The target was a putative Se/S carrier protein-like domain-containing protein from Bacillota, possibly just one domain of it: MGKPMIMVNSITYAMKGRDILFSHGIKSYVERTPRGNEIGGCGYSIYVPERTDEAEKILTDMGIKILGRAERDGIS

The starting binder was a nanobody: QVQLVESGGGLVQAGGSLRLSCVVSGSVFSTAIFGWYRQAPGKQRELVAAITSGGDTDYVDSVKGRFTISKDNAKKTVYLQMNSLKPEDTADYFCNLQFGFYSPLDVWGQGTQVTVSS

Co-folded model of the target and the binder:
Amino acid sequence: MGKPMIMVNSITYAMKGRDILFSHGIKSYVERTPRGNEIGGCGYSIYVPERTDEAEKILTDMGIKILGRAERDGIS
Amino acid sequence: QVQLVESGGGLVQAGGSLRLSCVVSGSVFSTAIFGWYRQAPGKQRELVAAITSGGDTDYVDSVKGRFTISKDNAKKTVYLQMNSLKPEDTADYFCNLQFGFYSPLDVWGQGTQVTVSS
């Protein structure tokens, strides 16, 4: 299940982002970025099991800075 | 199951200090992400401070330099030290616990009231 995660600048932005997505009916969770030594940033991401593209647009529209995406599965 | 119990709220003069405690029951304390939120009457609940499982902290701008979040793994307790309190800090304060993707636990306490008089 290599679902994308939305990387953010800080843990408070990750928690704010989760709260924003909840208000829009989108399930999400604050989690450690899985591949920490290969993924720059704060070390935390927002995992969005479904509707990740929609979630990213909502967060951007609401002023949350997004650093990029990460995946939970490893790569070769 | 996991429960959070906040305490330490009360009435304090502006410029004063309070320390809030959030005692966690259950085995998930060391791996969880904790947040303190507050809600003033008629307003939306807002995040104030967060602490990661590894002990990293972050704060919203309105409380930076005045509030400190910390935790004691042995006591399974999260703290919010609030200094230089202002009347606008008056609110119900809630402890929140979130846990990672393979066990997406989202638990809230009942809240503790903080009132800051001018």

The site spanned a helical stretch of the target, from Ile11 to Asp19, and neighbouring strands bearing Tyr29, Val30, Glu31, Arg32, Tyr44 and Tyr47. The nanobody met it with all three CDRs and with framework residues Tyr37 and Leu47 (numbering is sequential along each chain). Every structure and binding outcome here was computed, not measured.

The first variant carried I33V, T52M and Y102P, and by the model's reckoning it bound far more strongly than the start. In CDR2, Thr52 had packed against target Ile11 and Tyr44; the longer, flexible methionine also reached Val30, Glu31 and Arg32. The smaller Val33 kept only target Val30, plausibly making room, while Pro102 had no lasting contact. Binder Asp56 also gained a salt bridge to target Arg32. All three changes entered the baseline.

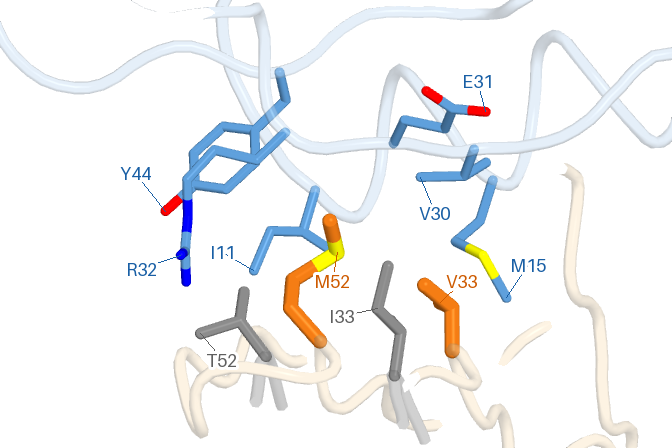
T52M and I33V near target Ile11, Val30 and Tyr44, with old side chains gray, new ones orange and target residues blue. Dashes in these pictures mark polar contacts in a single prediction; the text goes by what most predictions agree on, which may be fewer bonds.

Swapping in F34M, G100S, F101K and S103P gave a stronger predicted binder. In CDR3, Ser100 packed on target Tyr29 and Glu31 and hydrogen-bonded to the latter, where glycine had only grazed them. That may have outweighed losing Phe101's packing on target Arg72 and Gly74. Met34, Lys101 and Pro103 made little or no contact. All four were kept.

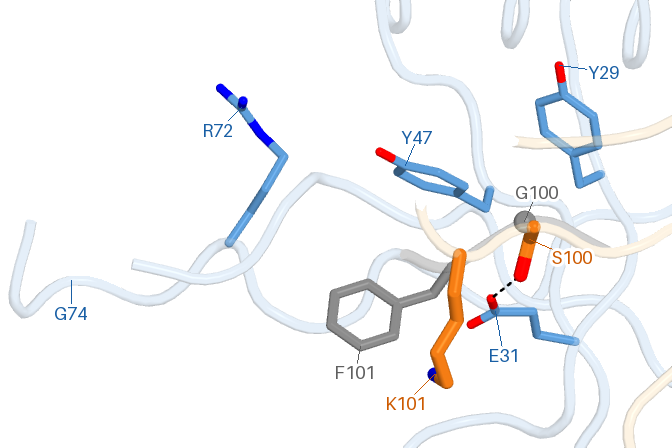
F101K and G100S near target Tyr29, Glu31 and Arg72.

With V33I, M52T and G54D, predicted affinity fell. Asp54 formed a salt bridge with target Arg32 and Ile33 added target Met15, but Thr52 retreated to Ile11 and Tyr44. The methionine's reach probably mattered more than these gains, and the baseline stood.

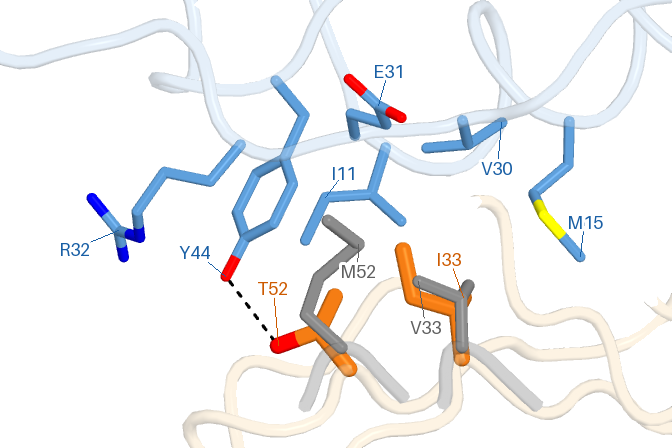
M52T and V33I near target Ile11, Val30 and Tyr44.

The model rated the T31E, S53G and G54D variant a stronger binder than the baseline. Binder positions 31 and 53 had no stable contact before or after. Asp54 again paired with target Arg32, this time with Met52 in place, so a second carboxylate on that arginine was the likeliest source of the gain. This became the baseline.

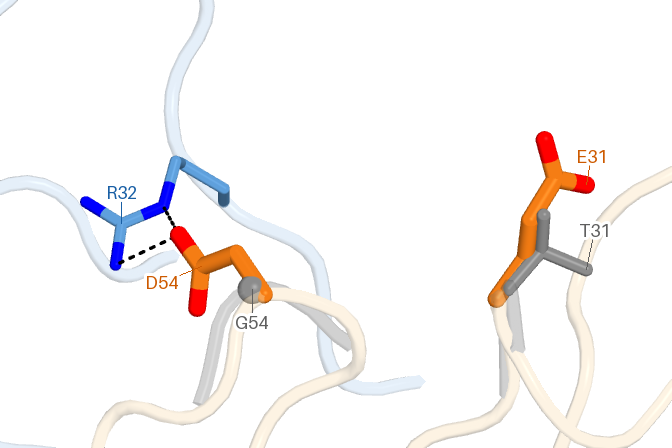
G54D and T31E with target Arg32.

Introducing E31T, V33I and M52A weakened predicted binding. Alanine held only target Tyr44, and Ile33's spread onto Ile11 and Glu31 apparently could not make up for the missing methionine. Binder position 31 stayed off the interface, and the changes were dropped.

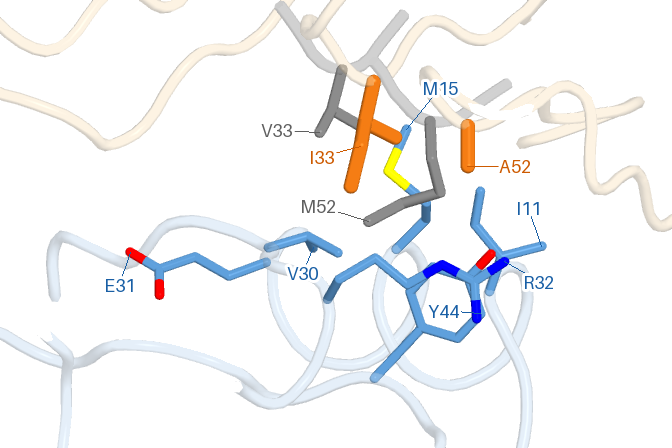
M52A and V33I near target Ile11, Glu31 and Tyr44.

With D54Q, T57I and Q98Y, computed affinity dropped sharply, and the model could not place the binder reliably, so the new contacts are unknown. Thr57 had been marginal, but Asp54 had supplied a salt bridge, and Gln98 had packed on target Arg18 and Val30 while hydrogen-bonding to the Val30 backbone. A rigid tyrosine may not fit there. The baseline was retained.

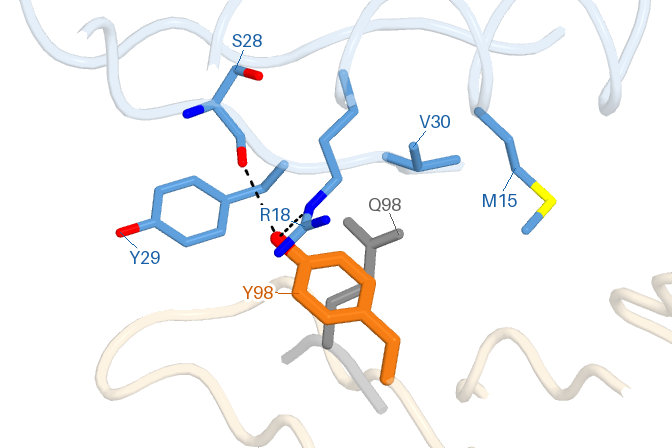
Q98Y near target Arg18 and Val30.

The G35R, Y59K, S100T and D106N variant was predicted to bind far more weakly, again without a trustworthy pose, and was set aside. Asn106 removed the charge that had paired with target Arg18, and Thr100 altered the partner of target Glu31. Arginine might also have crowded target Met15, which Gly35 had just brushed. Tyr59 had been peripheral.

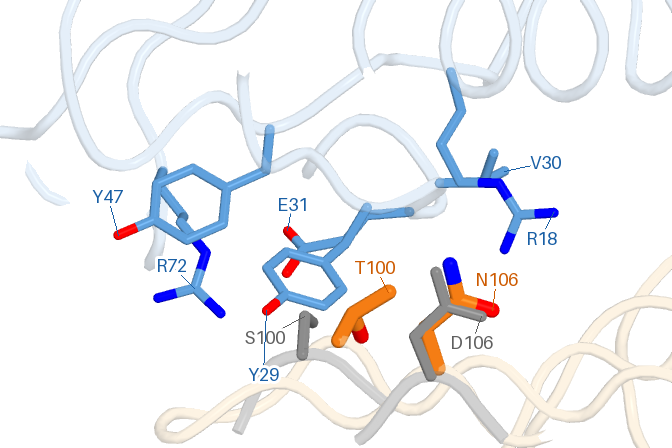
S100T and D106N near target Arg18 and Glu31, with the variant laid onto the earlier pose.

Swapping in M52T, Y59F, Q98P and S100Q left a much weaker predicted binder. Thr52 again covered only target Ile11 and Tyr44. Pro98, with no side-chain amide, lost the bond to target Val30, and Gln100 lost the one to Glu31. Phe59 stayed marginal, while binder Asp56 let go of target Arg32 and Tyr44. With so many losses no single cause stood out, and nothing was kept.

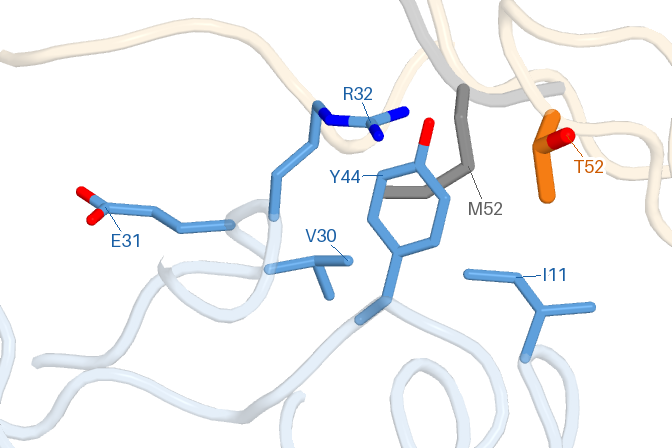
M52T near target Ile11 and Tyr44.

With A32S, Q98N and F99R, modelled affinity declined. Asn98 preserved the backbone hydrogen bond but packed on target Tyr29 instead of Val30, suggesting that glutamine's extra length helped. Binder positions 32 and 99 made little or no contact either way. The baseline held.

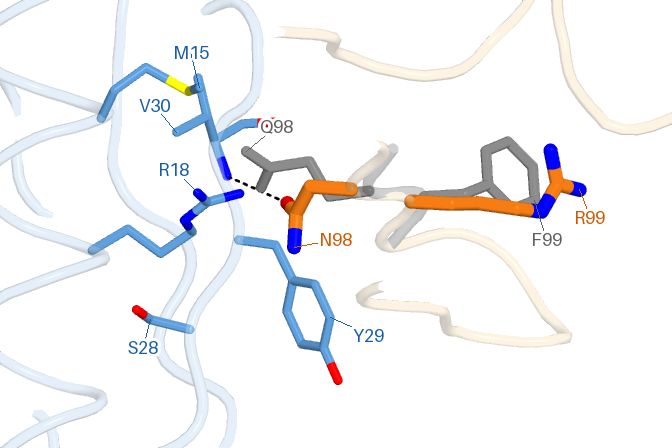
Q98N and F99R near target Arg18, Tyr29 and Val30.

By the model's reckoning, V33I, L105D and D106E made a far weaker binder. Glu106 kept the salt bridge to target Arg18, but the longer side chain brought its charge close to target Asp19, probably a repulsive pairing. Binder Tyr37 and Asn96 also lost their hydrogen bonds to that arginine. Ile33 added target Met15, and Asp105 lost leucine's light touch on Tyr29. These changes were discarded.

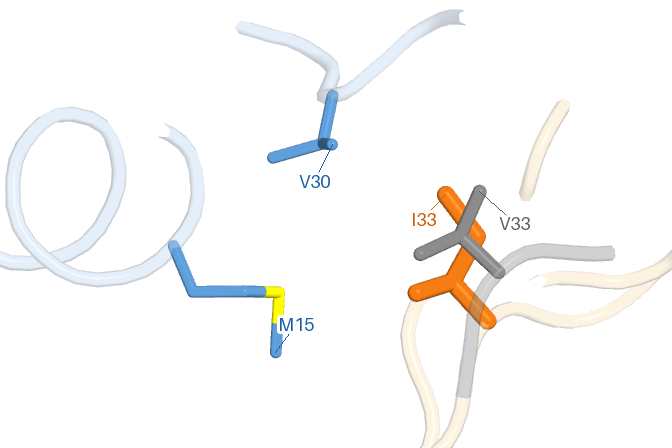
V33I near target Met15 and Val30.

Introducing D54M, F99L, S100T and L105E greatly weakened predicted binding. Methionine could not replace the salt bridge to target Arg32, and Thr100, despite keeping a hydroxyl, left target Tyr29 and Glu31, perhaps because of its branching. Positions 99 and 105 still only skimmed target Tyr29. The baseline was unchanged.

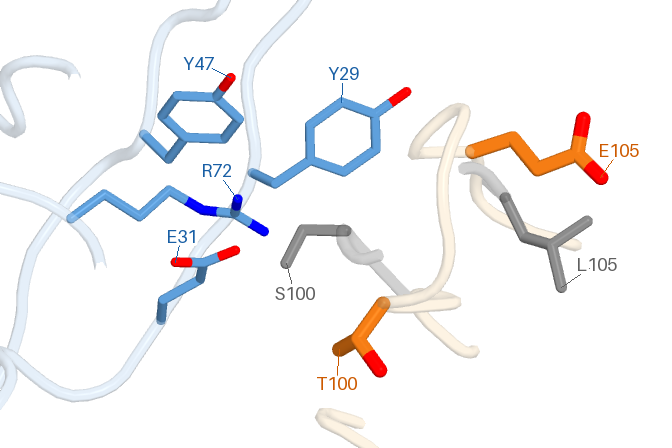
S100T and L105E near target Tyr29 and Glu31.

With D54Q, D56E, D58Y and L105D, computed affinity fell steeply. Both CDR2 salt bridges to target Arg32 disappeared, although Glu56 was still acidic and still bonded to Tyr44. Tyr58 traded aspartate's hydrogen bonds with target Thr12 for packing, and binder Tyr37 lost target Met15 and Asp19. Asp105 was marginal. Short carboxylates seemed to suit this edge better, and the variant was dropped.

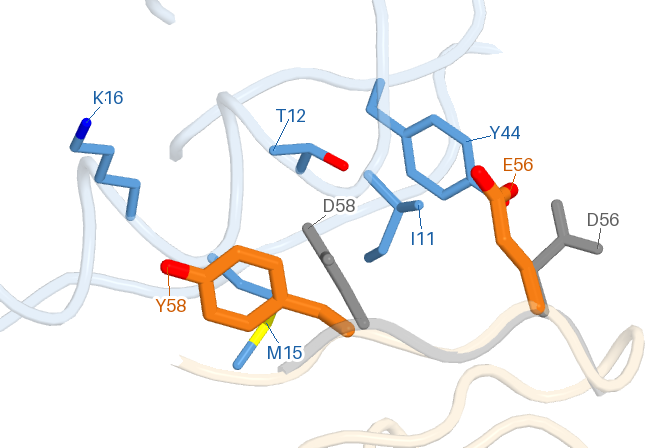
D58Y and D56E near target Thr12 and Tyr44, with the old binder laid onto the new pose.

The V33Y, G35M and Y59Q variant came out far weaker in the model and was not kept. Tyr33 reached target Glu31 and the Arg32 backbone, and Met35 packed on Met15, while Gln59 lost a faint contact. But binder Met52 lost target Val30 and Glu31, so the added CDR1 bulk may have displaced better packing.

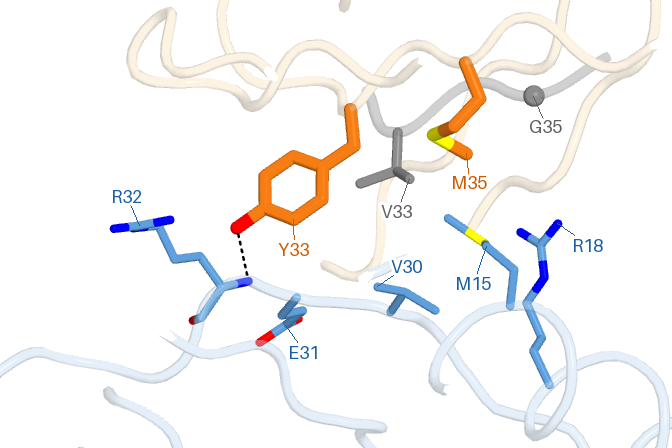
V33Y and G35M near target Met15, Val30 and Arg32.

Swapping in S30G, V33I, M34F and M52A gave a much weaker predicted binder. Ala52 again touched only target Tyr44, and binder Asp56 lost its salt bridge, which Ile33's added contact with target Ile11 seemingly did not offset. Binder positions 30 and 34 were largely off the interface. The baseline stood.

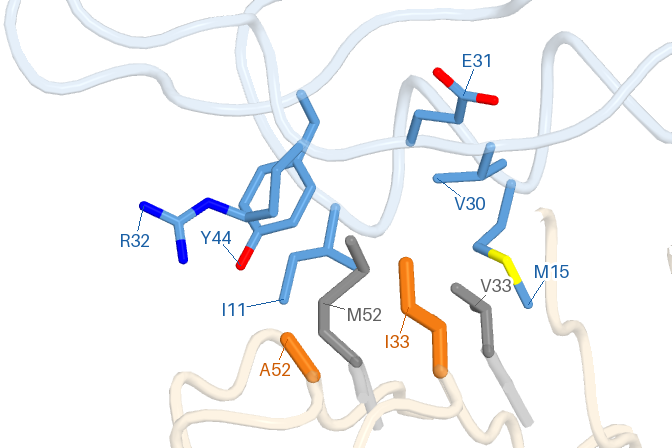
M52A and V33I near target Ile11, Val30 and Tyr44.

With V33I, A50G and M52F, predicted affinity dropped markedly. Phenylalanine touched the same target residues as methionine, and Ile33 the same as valine. Gly50 gave up packing on target Met15, and binder Gln98 no longer packed on Val30. These modest differences hardly explained so large a fall. None of the changes was retained.

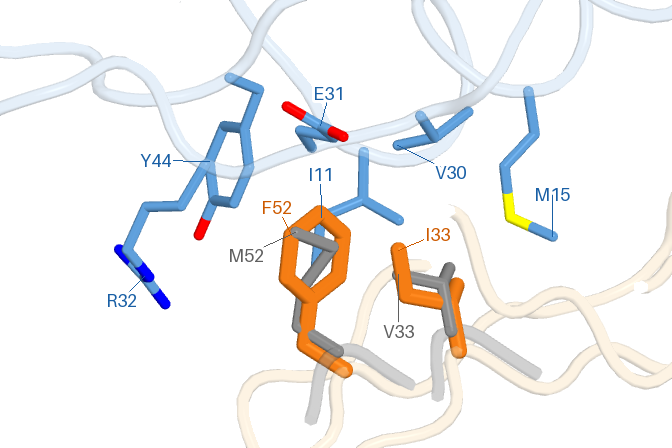
M52F and V33I near target Ile11, Val30 and Tyr44.

The model judged D56Y, Q98M and D106W far weaker than the baseline, which was kept. Tyr56 packed on target Tyr44, Met98 on Arg18, Tyr29 and Val30, and Trp106 on Arg18 and Phe22. The price was two salt bridges and the hydrogen bonds to target Tyr44 and Val30, which hydrophobic contact apparently could not replace.

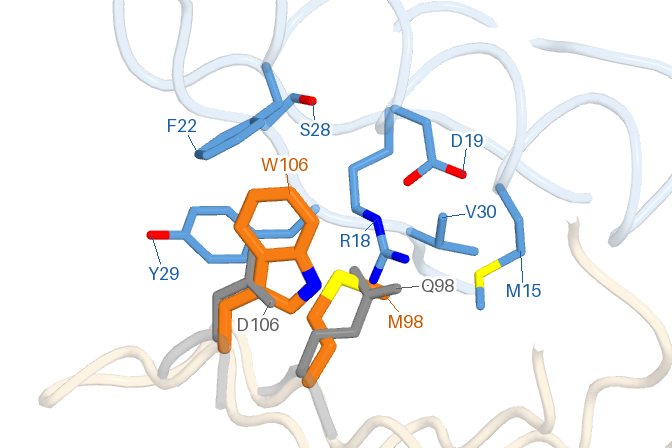
Q98M and D106W near target Arg18, Phe22 and Val30.

Introducing D54Y, T57F and P104Y weakened predicted binding. Tyr104 packed on target Tyr29 as proline had, and Phe57 remained marginal. Tyr54 gave up the salt bridge to target Arg32, a likely cost, and binder Met52 and Asp58 each lost some contact. The baseline held.

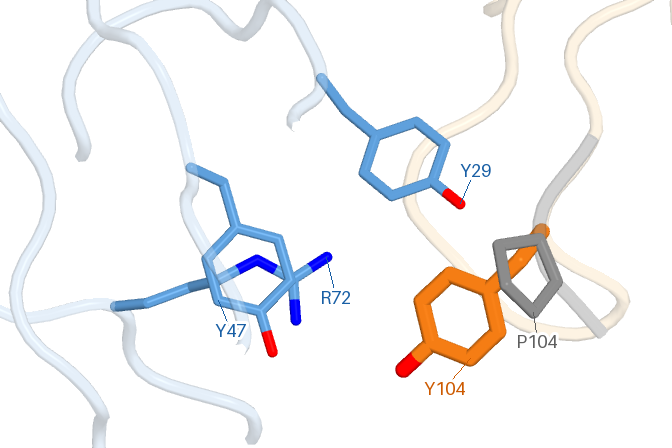
P104Y near target Tyr29.

With M52F, T57S and Y59S, modelled affinity fell sharply. Phe52 again matched methionine's contacts and both serines were peripheral, but binder Asp58, between them, lost its hold on target Ile11 and Thr12. The rigid ring or the smaller neighbours may have shifted CDR2. This variant was dropped too.

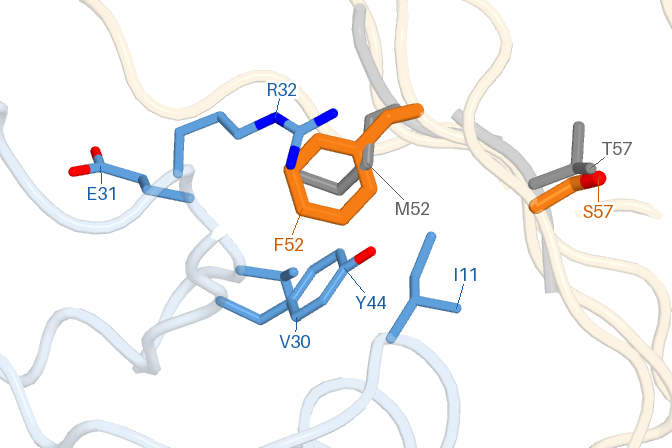
M52F and T57S near target Ile11, Val30 and Tyr44.

The best design was therefore the fourth variant, with a confidently modelled interface and far stronger predicted binding than the start: QVQLVESGGGLVQAGGSLRLSCVVSGSVFSEAVMGWYRQAPGKQRELVAAIMGDGDTDYVDSVKGRFTISKDNAKKTVYLQMNSLKPEDTADYFCNLQFSKPPPLDVWGQGTQVTVSS

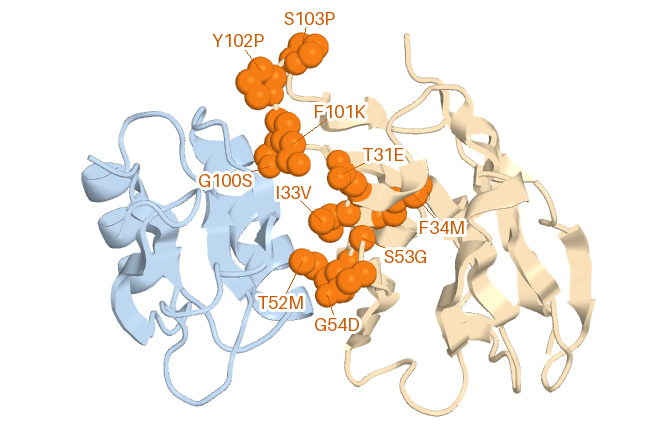
The final complex, with the target pale blue, the binder pale orange and changed side chains as orange spheres.

For this target, the predictions favor a long, flexible hydrophobic side chain at binder position 52, with methionine spanning target Ile11, Val30, Glu31, Arg32 and Tyr44, and a compact Val33 nearby. Around that core they favor short polar groups: Asp54 and Asp56 for target Arg32, Asp58 for Thr12, Ser100 for Glu31 and Asp106 for Arg18. Gln98 supplies an amide for the target Val30 backbone, while binder Tyr37, Leu47 and Asn96, never varied, hold the helix. The predictions disfavor shortening or stiffening residue 52, adding bulk at 33 or 35, enlarging Ser100, and lengthening or neutralizing the interface aspartates. Because changes always came in groups, each of these preferences is an inference from the pattern across variants.